Mutating a nanobody against shikimate kinase

The target is shikimate kinase from an Acidobacteriota bacterium, an enzyme of aromatic amino acid biosynthesis. The site spans several helices and neighbouring loops, where hydrophobic side chains lie among charged ones.

Target sequence: MTTTKLYLVGFMAAGKSTLAHALASTLRWNAVDTDALVEERQGASIAEIFATHGEAAFRAAERTALEELAPRQQLVVATGGGLYVDPENRALIDRDGVAIWLDVSLKRIIERLPRDGRRPLAADRVGLERLYEARKSAYRQAHLRLDADAAGPDELVERVHEWLGRQPQTK

Starting nanobody: EVQLVESGGGQVETGGSLRLSCQASGSFFSNYPTAWFRQRPGKEREFVATIKPGDGSTTYGSSVKGRFTISRDNAKSTVYLQMNSLKPEDTAVYYCYALLEEFQSWGQGTQVTVSS

The predicted pose of the binder on its target:
């Protein structure tokens, strides 16, 4: 096994951070969250960065955080939902490690969002659907897809270990 | 998109207190990182406080830390800013802000005036 870095990609609320910690535990590696790393390096929350400096500044900080991870090893990296969408970030990840798409249907993502006893309005759902579909084409480029609609973290960890144990196969 | 409406501004003497409210419309309010910003006369808009949806962690601008408290009530779709020990330098228009992924929303602002 020569793989020393796993990148979890996928839509918001897909459970990337939970899976990253579970995988890191079983591999005896460390878990890192790119959104947390951006906030630590910038000394500001993502909301503050967007509001003060705009989305382009956040995406630049996100790229810098990704580049900081390049010399590190034995990591499971939970990525922000928009990170793998950028082709340059995707190329960096694909050179540096293995990308794993945590594939959760939008229906299940909506069910997982914190609730205040209300369902999403139709207009809010349309916006989420458009974003979800727009990002899905990028996530499909990951090396491994995990169908996580019904699976818990323990089962997903086992699937990743099984896939890693088989090693790269002829395409 | 979330619509945000601020209230609770007004005039208060130095050393006084005010509580600002930001009422949100829209579904996913409990999932939005939310923040307060302010614009003092002749100055650029500056960060005041933020609160995250998950663990409720907060961060404050250095000029207000220890005097202001941000909080949220998800059942009411409302974010609050409790402003204590107010100074003339706190005179500003206060704006509520919410971010979900790349979707941003700003309120219209509410005026706070702190007299000497």
């Amino acid at each position: 096994m020569t793989t020393t870095k796993l990148y979890l990609v996928g839509f918001m609320a897909a459970g990337k951070s939970t899976l990253a910690h579970a995988l890191a535990s079983t591999l005896r590696w460390n878990a890192v969250d790119t959104d947390a790393l951006v906030e630590e390096r910038q000394g500001a929350s993502i909301a503050e960065i967007f509001a003060t400096h705009g989305e382009a500044a956040f995406r630049a900080a996100e790229r810098t955080a990704l580049e900081e991870l390049a010399p590190r090893q034995q990591l499971v990296v939970a990525t922000g939902g928009g990170l793998y969408v950028d082709p340059e970030n995707r190329a960096l990840i694909d050179r540096d490690g293995v990308a794993i798409w945590l594939d959760v249907s939008l229906k299940r993502i909506i069910e997982r969002l914190p609730r205040d006893g209300r369902r999403p309005l139709a207009a809010d759902r349309v916006g989420l659907e458009r974003l979800y579909e727009a990002r899905k084409s990028a996530y499909r480029q990951a090396h491994l897809r995990l169908d996580a609609d019904a699976a818990g973290p323990d089962e997903l960890v086992e699937r990743v270990h099984e896939w890693l144990g088989r090693q790269p196969q002829t395409k | 998109e979330v619509q945000l409406v601020e209230s609770g501004g007004g005039q208060v003497e130095t050393g006084g207190s005010l509580r600002l409210s930001c009422q949100a419309s829209g579904s996913f309010f409990s999932n939005y990182p939310t923040a307060w910003f302010r614009q003092r006369p002749g100055k650029e808009r500056e960060f005041v406080a933020t609160i995250k949806p998950g663990d409720g962690s907060t961060t404050y601008g250095s000029s207000v830390k220890g005097r202001f408290t941000i909080s949220r009530d998800n059942a009411k779709s409302t974010v609050y800013l409790q402003m204590n020990s107010l100074k003339p330098e706190d005179t500003a228009v206060y704006y509520c802000y919410a971010l979900l992924e790349e979707f941003q929303s700003w309120g219209q602002g509410t005026q706070v005036t702190v007299s000497s």

All structures and binding outcomes here come from computational prediction, not measurement. Residues are numbered sequentially along each chain, without an antibody numbering scheme. Each step mutates the parent, the best binder so far, and is judged against it.

The first step is L100G in CDR3, where the binder's leucine rests against target Met12. This mutation is predicted to render the binder far less potent at binding than the parent, and it is dropped. No reliable pose emerges. Glycine removes a hydrophobic contact and probably loosens the loop, and either could explain the loss.

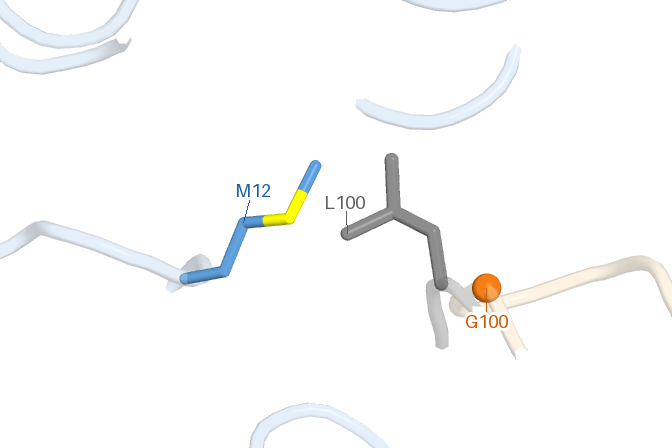
L100G beside target Met12, with the old side chain gray, the new residue orange and the target blue. Throughout, dashed lines are the polar contacts of just the one model drawn; some don't hold up in repeat predictions, and the text doesn't count them.

The next step combines F28M in CDR1 with E101W and E102V in CDR3. Phe28 lies against target Leu113, Pro120, Asp124 and Leu128, while both glutamates form salt bridges with target Arg135. The combination is predicted to reduce affinity greatly, so the parent stays. Trp101 and Val102 find hydrophobic partners, but the salt bridges vanish and Met28 only grazes the target. The new packing apparently cannot offset these losses, though no single mutation can be blamed.

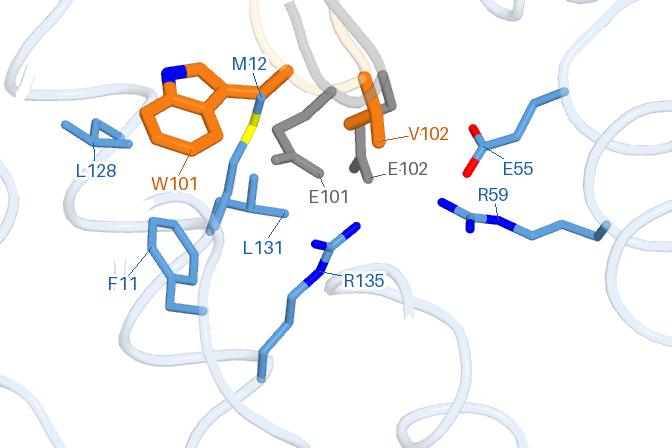
E101W and E102V near target Met12, Leu131 and Arg135.

S30F, N31I and E102K follow. In CDR1, Ser30 hydrogen-bonds to the backbone of target Pro114, and Asn31 touches target Leu113 and Pro114. The binder's Glu102 lies near target Glu55 as well as Arg135. Predicted binding after these mutations is reduced, and they are discarded. Phe30 and Ile31 both meet target Leu113, while Lys102 touches target Glu55 without forming a salt bridge. The lost pairing with Arg135 may contribute.

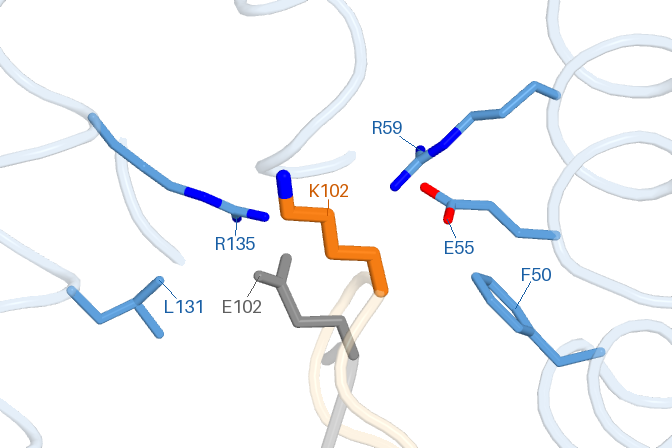
E102K near target Glu55 and Arg135.

E102D alone shortens the acidic side chain that pairs with target Arg135. The expected effect is that binding gets weaker, and Glu102 is retained. Asp102 keeps the salt bridge, remains near target Glu55 and adds contact with target Phe50, so the contacts do not explain the decline.

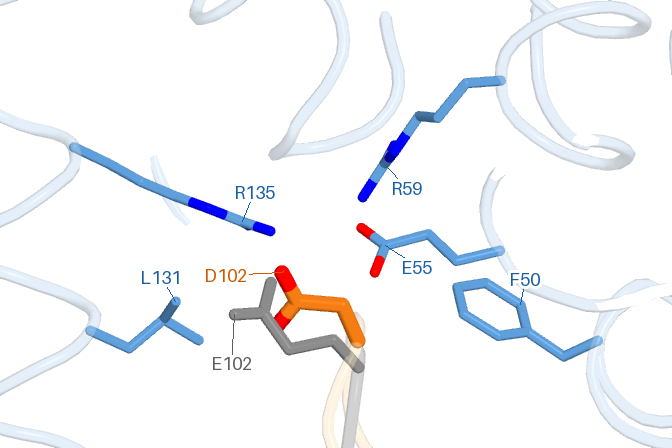
E102D with target Phe50, Glu55 and Arg135.

P33M replaces a CDR1 proline that scarcely reaches target Ala47. Versus the parent, this variant is predicted to be a much stronger binder, and it becomes the new parent. Met33 settles against target Ile46 and Ala47, suggesting that a longer side chain fills space left open beside this helix. Removing proline may also free the backbone.

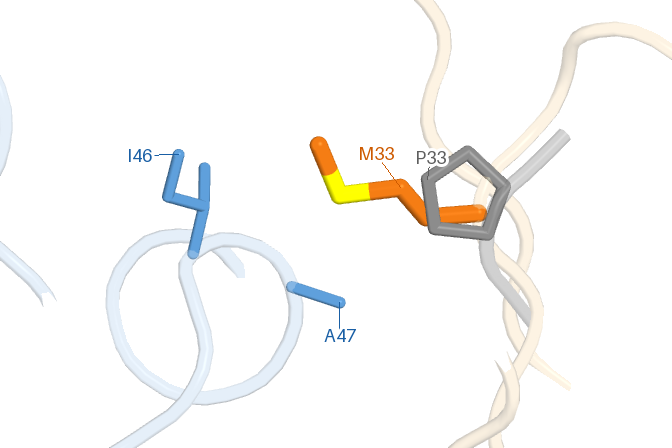
P33M beside target Ile46 and Ala47.

M33E then exchanges that methionine, with its hydrophobic contacts, for an acid, while T34V alters a neighbour with no persistent target contact. For binding, the pair is predicted to be beneficial, and both are carried forward. Glu33 still touches target Ala47 and hydrogen-bonds to its backbone and to target Ser45. These bonds plausibly outweigh repulsion from nearby target Glu39, although Val34, which has no lasting contact either, could help indirectly.

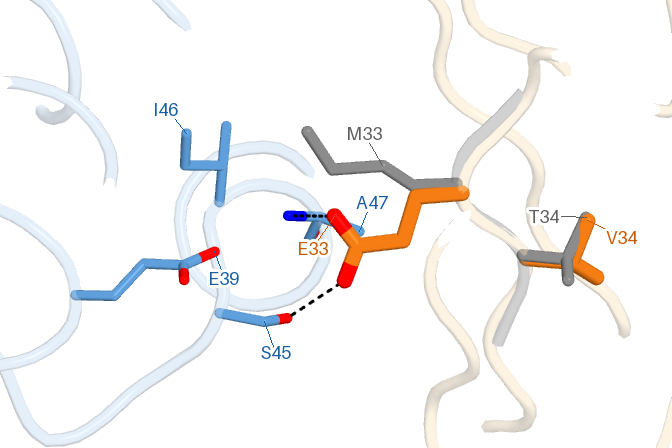
M33E and T34V with target Glu39, Ser45 and Ala47.

S27N, Y97V and L99W come together. In CDR1, Ser27 hydrogen-bonds to target Leu121 and Asp124. In CDR3, Tyr97 covers target Ala47 and Ala51, and Leu99 meets target Ile46, Ala47 and Phe50. These mutations are expected to leave the binder much less potent at binding, and none is kept. The variant cannot be placed with confidence, so crowding by tryptophan and the loss of tyrosine's broad surface are only possible causes.

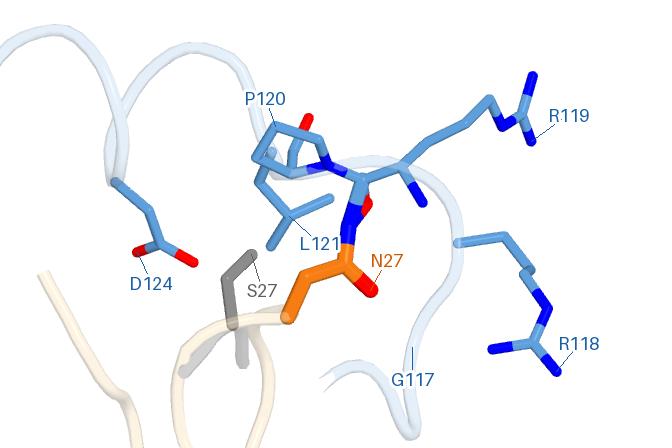
S27N near target Pro120, Leu121 and Asp124.

F103L changes a CDR3 ring lying against target Gly127, Leu128 and Leu131. Compared with the parent, it is predicted to roughly preserve affinity, and it is not adopted. Leu103 loses target Leu131 but keeps the other partners, so a smaller hydrophobic residue seems sufficient.

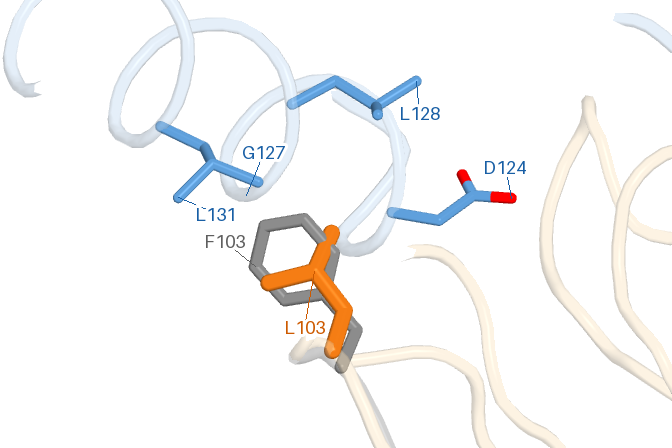
F103L beside target Gly127, Leu128 and Leu131.

F103L returns alongside S27Y and S30G, which replace serines bonded to target Leu121 and Asp124, and to target Pro114 and Asp116, respectively. Modelled binding afterwards is about unchanged, and the parent stands. Tyr27 spreads over target Arg115, Arg119, Pro120 and Arg125, whereas Gly30 holds no steady contact. Gains and losses may cancel.

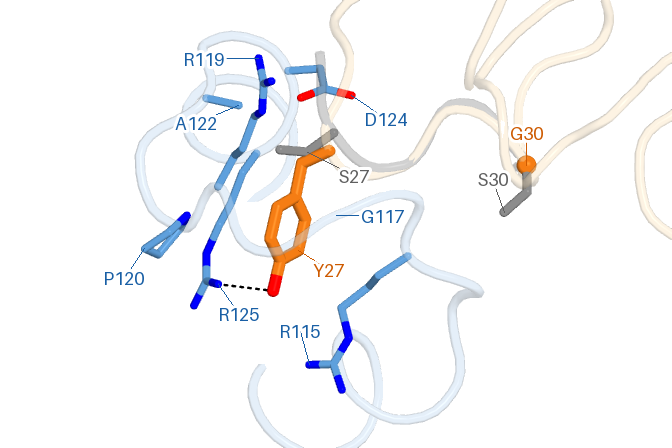
S27Y and S30G with target Arg115, Arg119, Pro120 and Arg125.

N31Y enlarges a binder residue that now touches only target Leu113. The computed effect is that binding gets neither stronger nor weaker, so Asn31 stays. Tyr31 additionally reaches target Met12, Ala13 and Ile109, bonding to the Ile109 backbone. However, the binder's Ser30 and Ser77 lose hydrogen bonds, perhaps offsetting the gain.

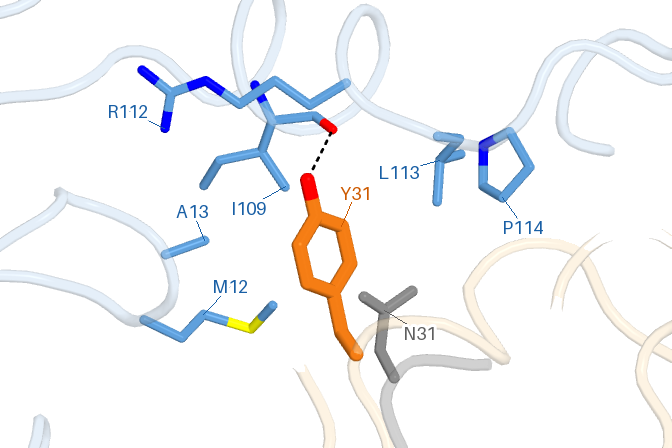
N31Y among target Met12, Ala13, Ile109 and Leu113.

F28Y adds a hydroxyl to the ring facing target Leu113, Pro120, Asp124 and Leu128, and D55S alters a CDR2 residue without a regular target partner. This variant is predicted to be about as good a binder as the parent, which is retained. Tyr28 keeps those contacts except Pro120, and Ser55 gains none, consistent with a largely undisturbed interface.

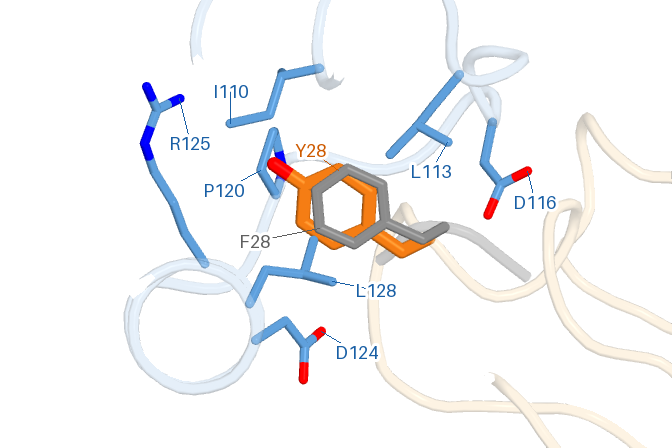
F28Y with target Leu113, Pro120, Asp124 and Leu128.

F28Y and D55S are next joined by S30A, removing a hydroxyl from the serine bonded to target Pro114 and Asp116. For binding, this set is computed to be beneficial, and it becomes the parent. Ala30 rests on target Pro114, and the backbones of Tyr28 and Ala30 bond to target Asp116. Framework Asn74 and Ala75 also gain backbone bonds with target Gly117. Comparison with the preceding step credits S30A, at least in this background. Its methyl group may let CDR1 sit more snugly against the target loop.

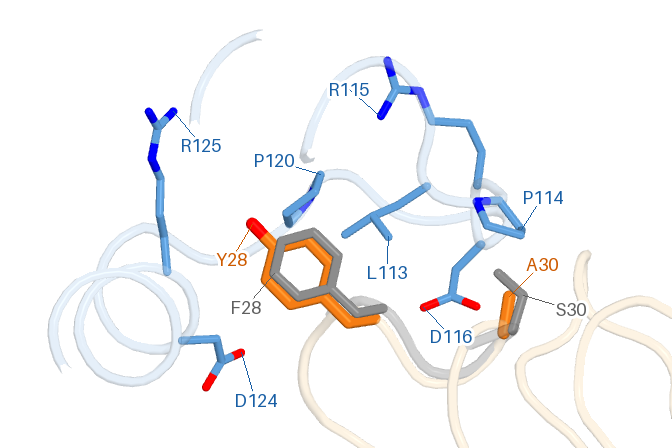
F28Y and S30A near target Leu113, Pro114 and Asp116.

F103L is tried on this parent, whose Phe103 still touches target Gly127, Leu128 and Leu131. It is expected to leave the binder about equally potent at binding, and it is not carried forward. Leu103 again gives up target Leu131, reinforcing the inference that this particular contact is dispensable.

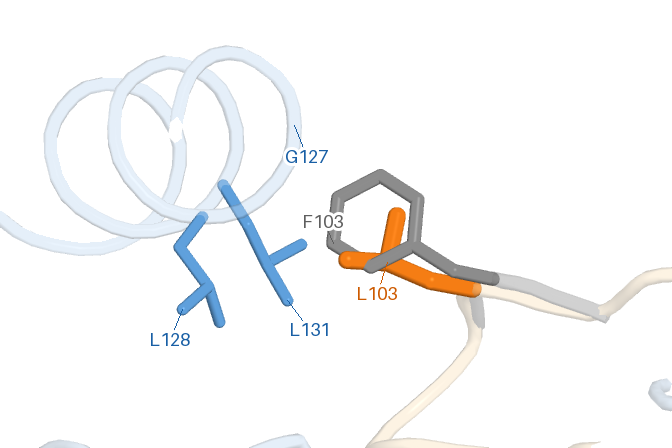
F103L with target Gly127, Leu128 and Leu131.

Y97I and L100K alter the binder's contacts with target Ala47 and Ala51, and with target Met12, respectively. Together they are predicted to reduce affinity sharply, and both are rejected. There is no dependable pose to inspect. Isoleucine may cover the alanines poorly, and lysine may be ill suited to a hydrophobic partner.

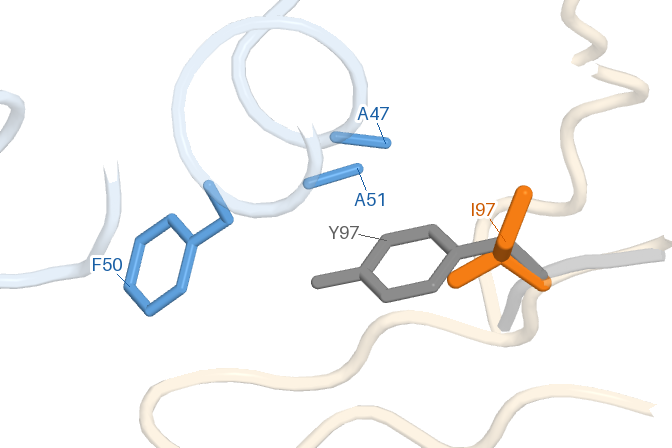
Y97I, laid onto the parent's pose, with target Ala47, Phe50 and Ala51.

T50H changes a CDR2 residue that just brushes target Ser45 and Ala47, while E102F replaces a glutamate now touching target Leu131 near Glu55. Predicted binding after the pair is greatly reduced, and the parent remains. Phe102 keeps the Leu131 contact. His50 meets target Ser45 as the binder's Glu33 loses its bond there, and the framework bonds to target Gly117 disappear. Histidine may intrude on Glu33, but its effect cannot be separated from that of E102F.

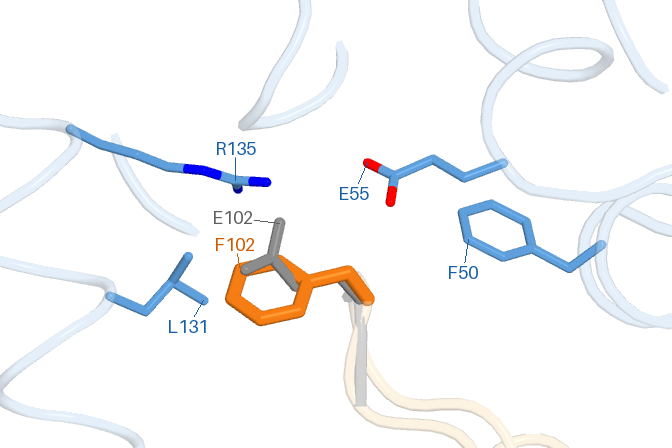
E102F near target Glu55, Leu131 and Arg135.

N31M replaces an asparagine that now touches target Leu113 and Pro114 and bonds to the Pro114 backbone. The predicted effect is weaker binding, so it is dropped. Met31 reaches target Met12, Leu113 and Leu128, but binder residues 28 to 30 lose their backbone bonds to target Asp116. Asparagine may support this loop arrangement, which the earlier parent that tolerated tyrosine had not fully adopted.

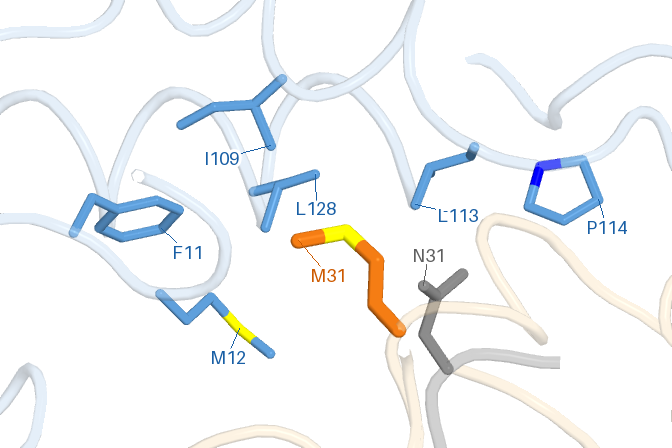
N31M among target Met12, Leu113, Pro114 and Leu128.

N31I, E33L and Y97L replace that same asparagine, the glutamate bonded to target Ser45 and Ala47, and the tyrosine covering target Ala47 and Ala51. The variant is modelled as a far weaker binder than the parent and is discarded. Ile31 touches target Leu113 and Leu128, Leu33 retains only packing with target Ala47, and Leu97 hardly reaches the alanines. The backbone bonds to target Asp116 vanish again, so several losses probably add up.

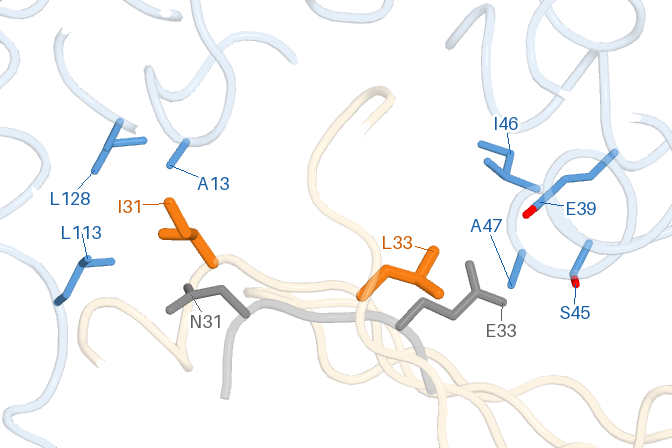
E33L and N31I with target Ser45, Ala47, Leu113 and Leu128.

The best design overall carries F28Y, S30A, P33E, T34V and D55S. It has a confidently modelled interface and is predicted to bind far better than the starting nanobody.

Final sequence: EVQLVESGGGQVETGGSLRLSCQASGSYFANYEVAWFRQRPGKEREFVATIKPGSGSTTYGSSVKGRFTISRDNAKSTVYLQMNSLKPEDTAVYYCYALLEEFQSWGQGTQVTVSS

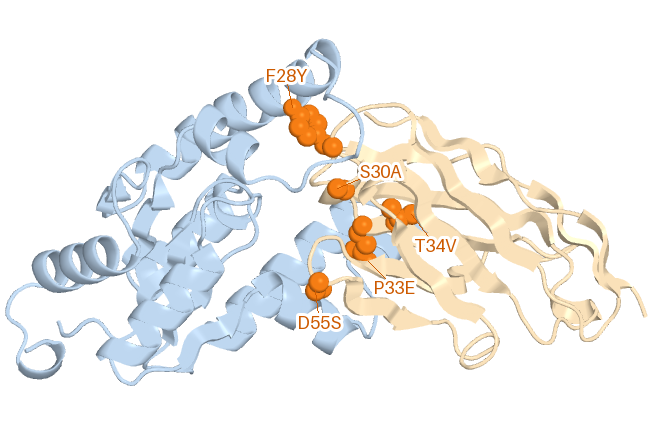
The final complex, with the target pale blue, the binder pale orange and side chains that differ from the start as orange spheres.

The predictions favor a binder whose CDR1 follows the target from Leu113 to Asp124, with an aromatic residue at 28, alanine at 30 and asparagine at 31, preserving backbone bonds to target Asp116. Serine serves at 27, though tyrosine is tolerated in combination. At binder position 33, they favor a side chain that reaches target Ser45 to Ala47. Methionine does well, and hydrogen-bonding glutamate, accompanied by Val34, does better.

In CDR3, they favor keeping Tyr97 and Leu99 against the target helix around Ala47, Leu100 on target Met12, Glu101 paired with target Arg135, and glutamate at 102. Position 103 accepts phenylalanine or leucine. The clearest changes to avoid are glycine at 100, aspartate at 102 and methionine at 31, while the evidence against aliphatic residues at 97 and histidine at 50 comes only from combined mutations. Extra hydrophobic contact is generally not predicted to help when it costs the binder its existing hydrogen bonds and salt bridges.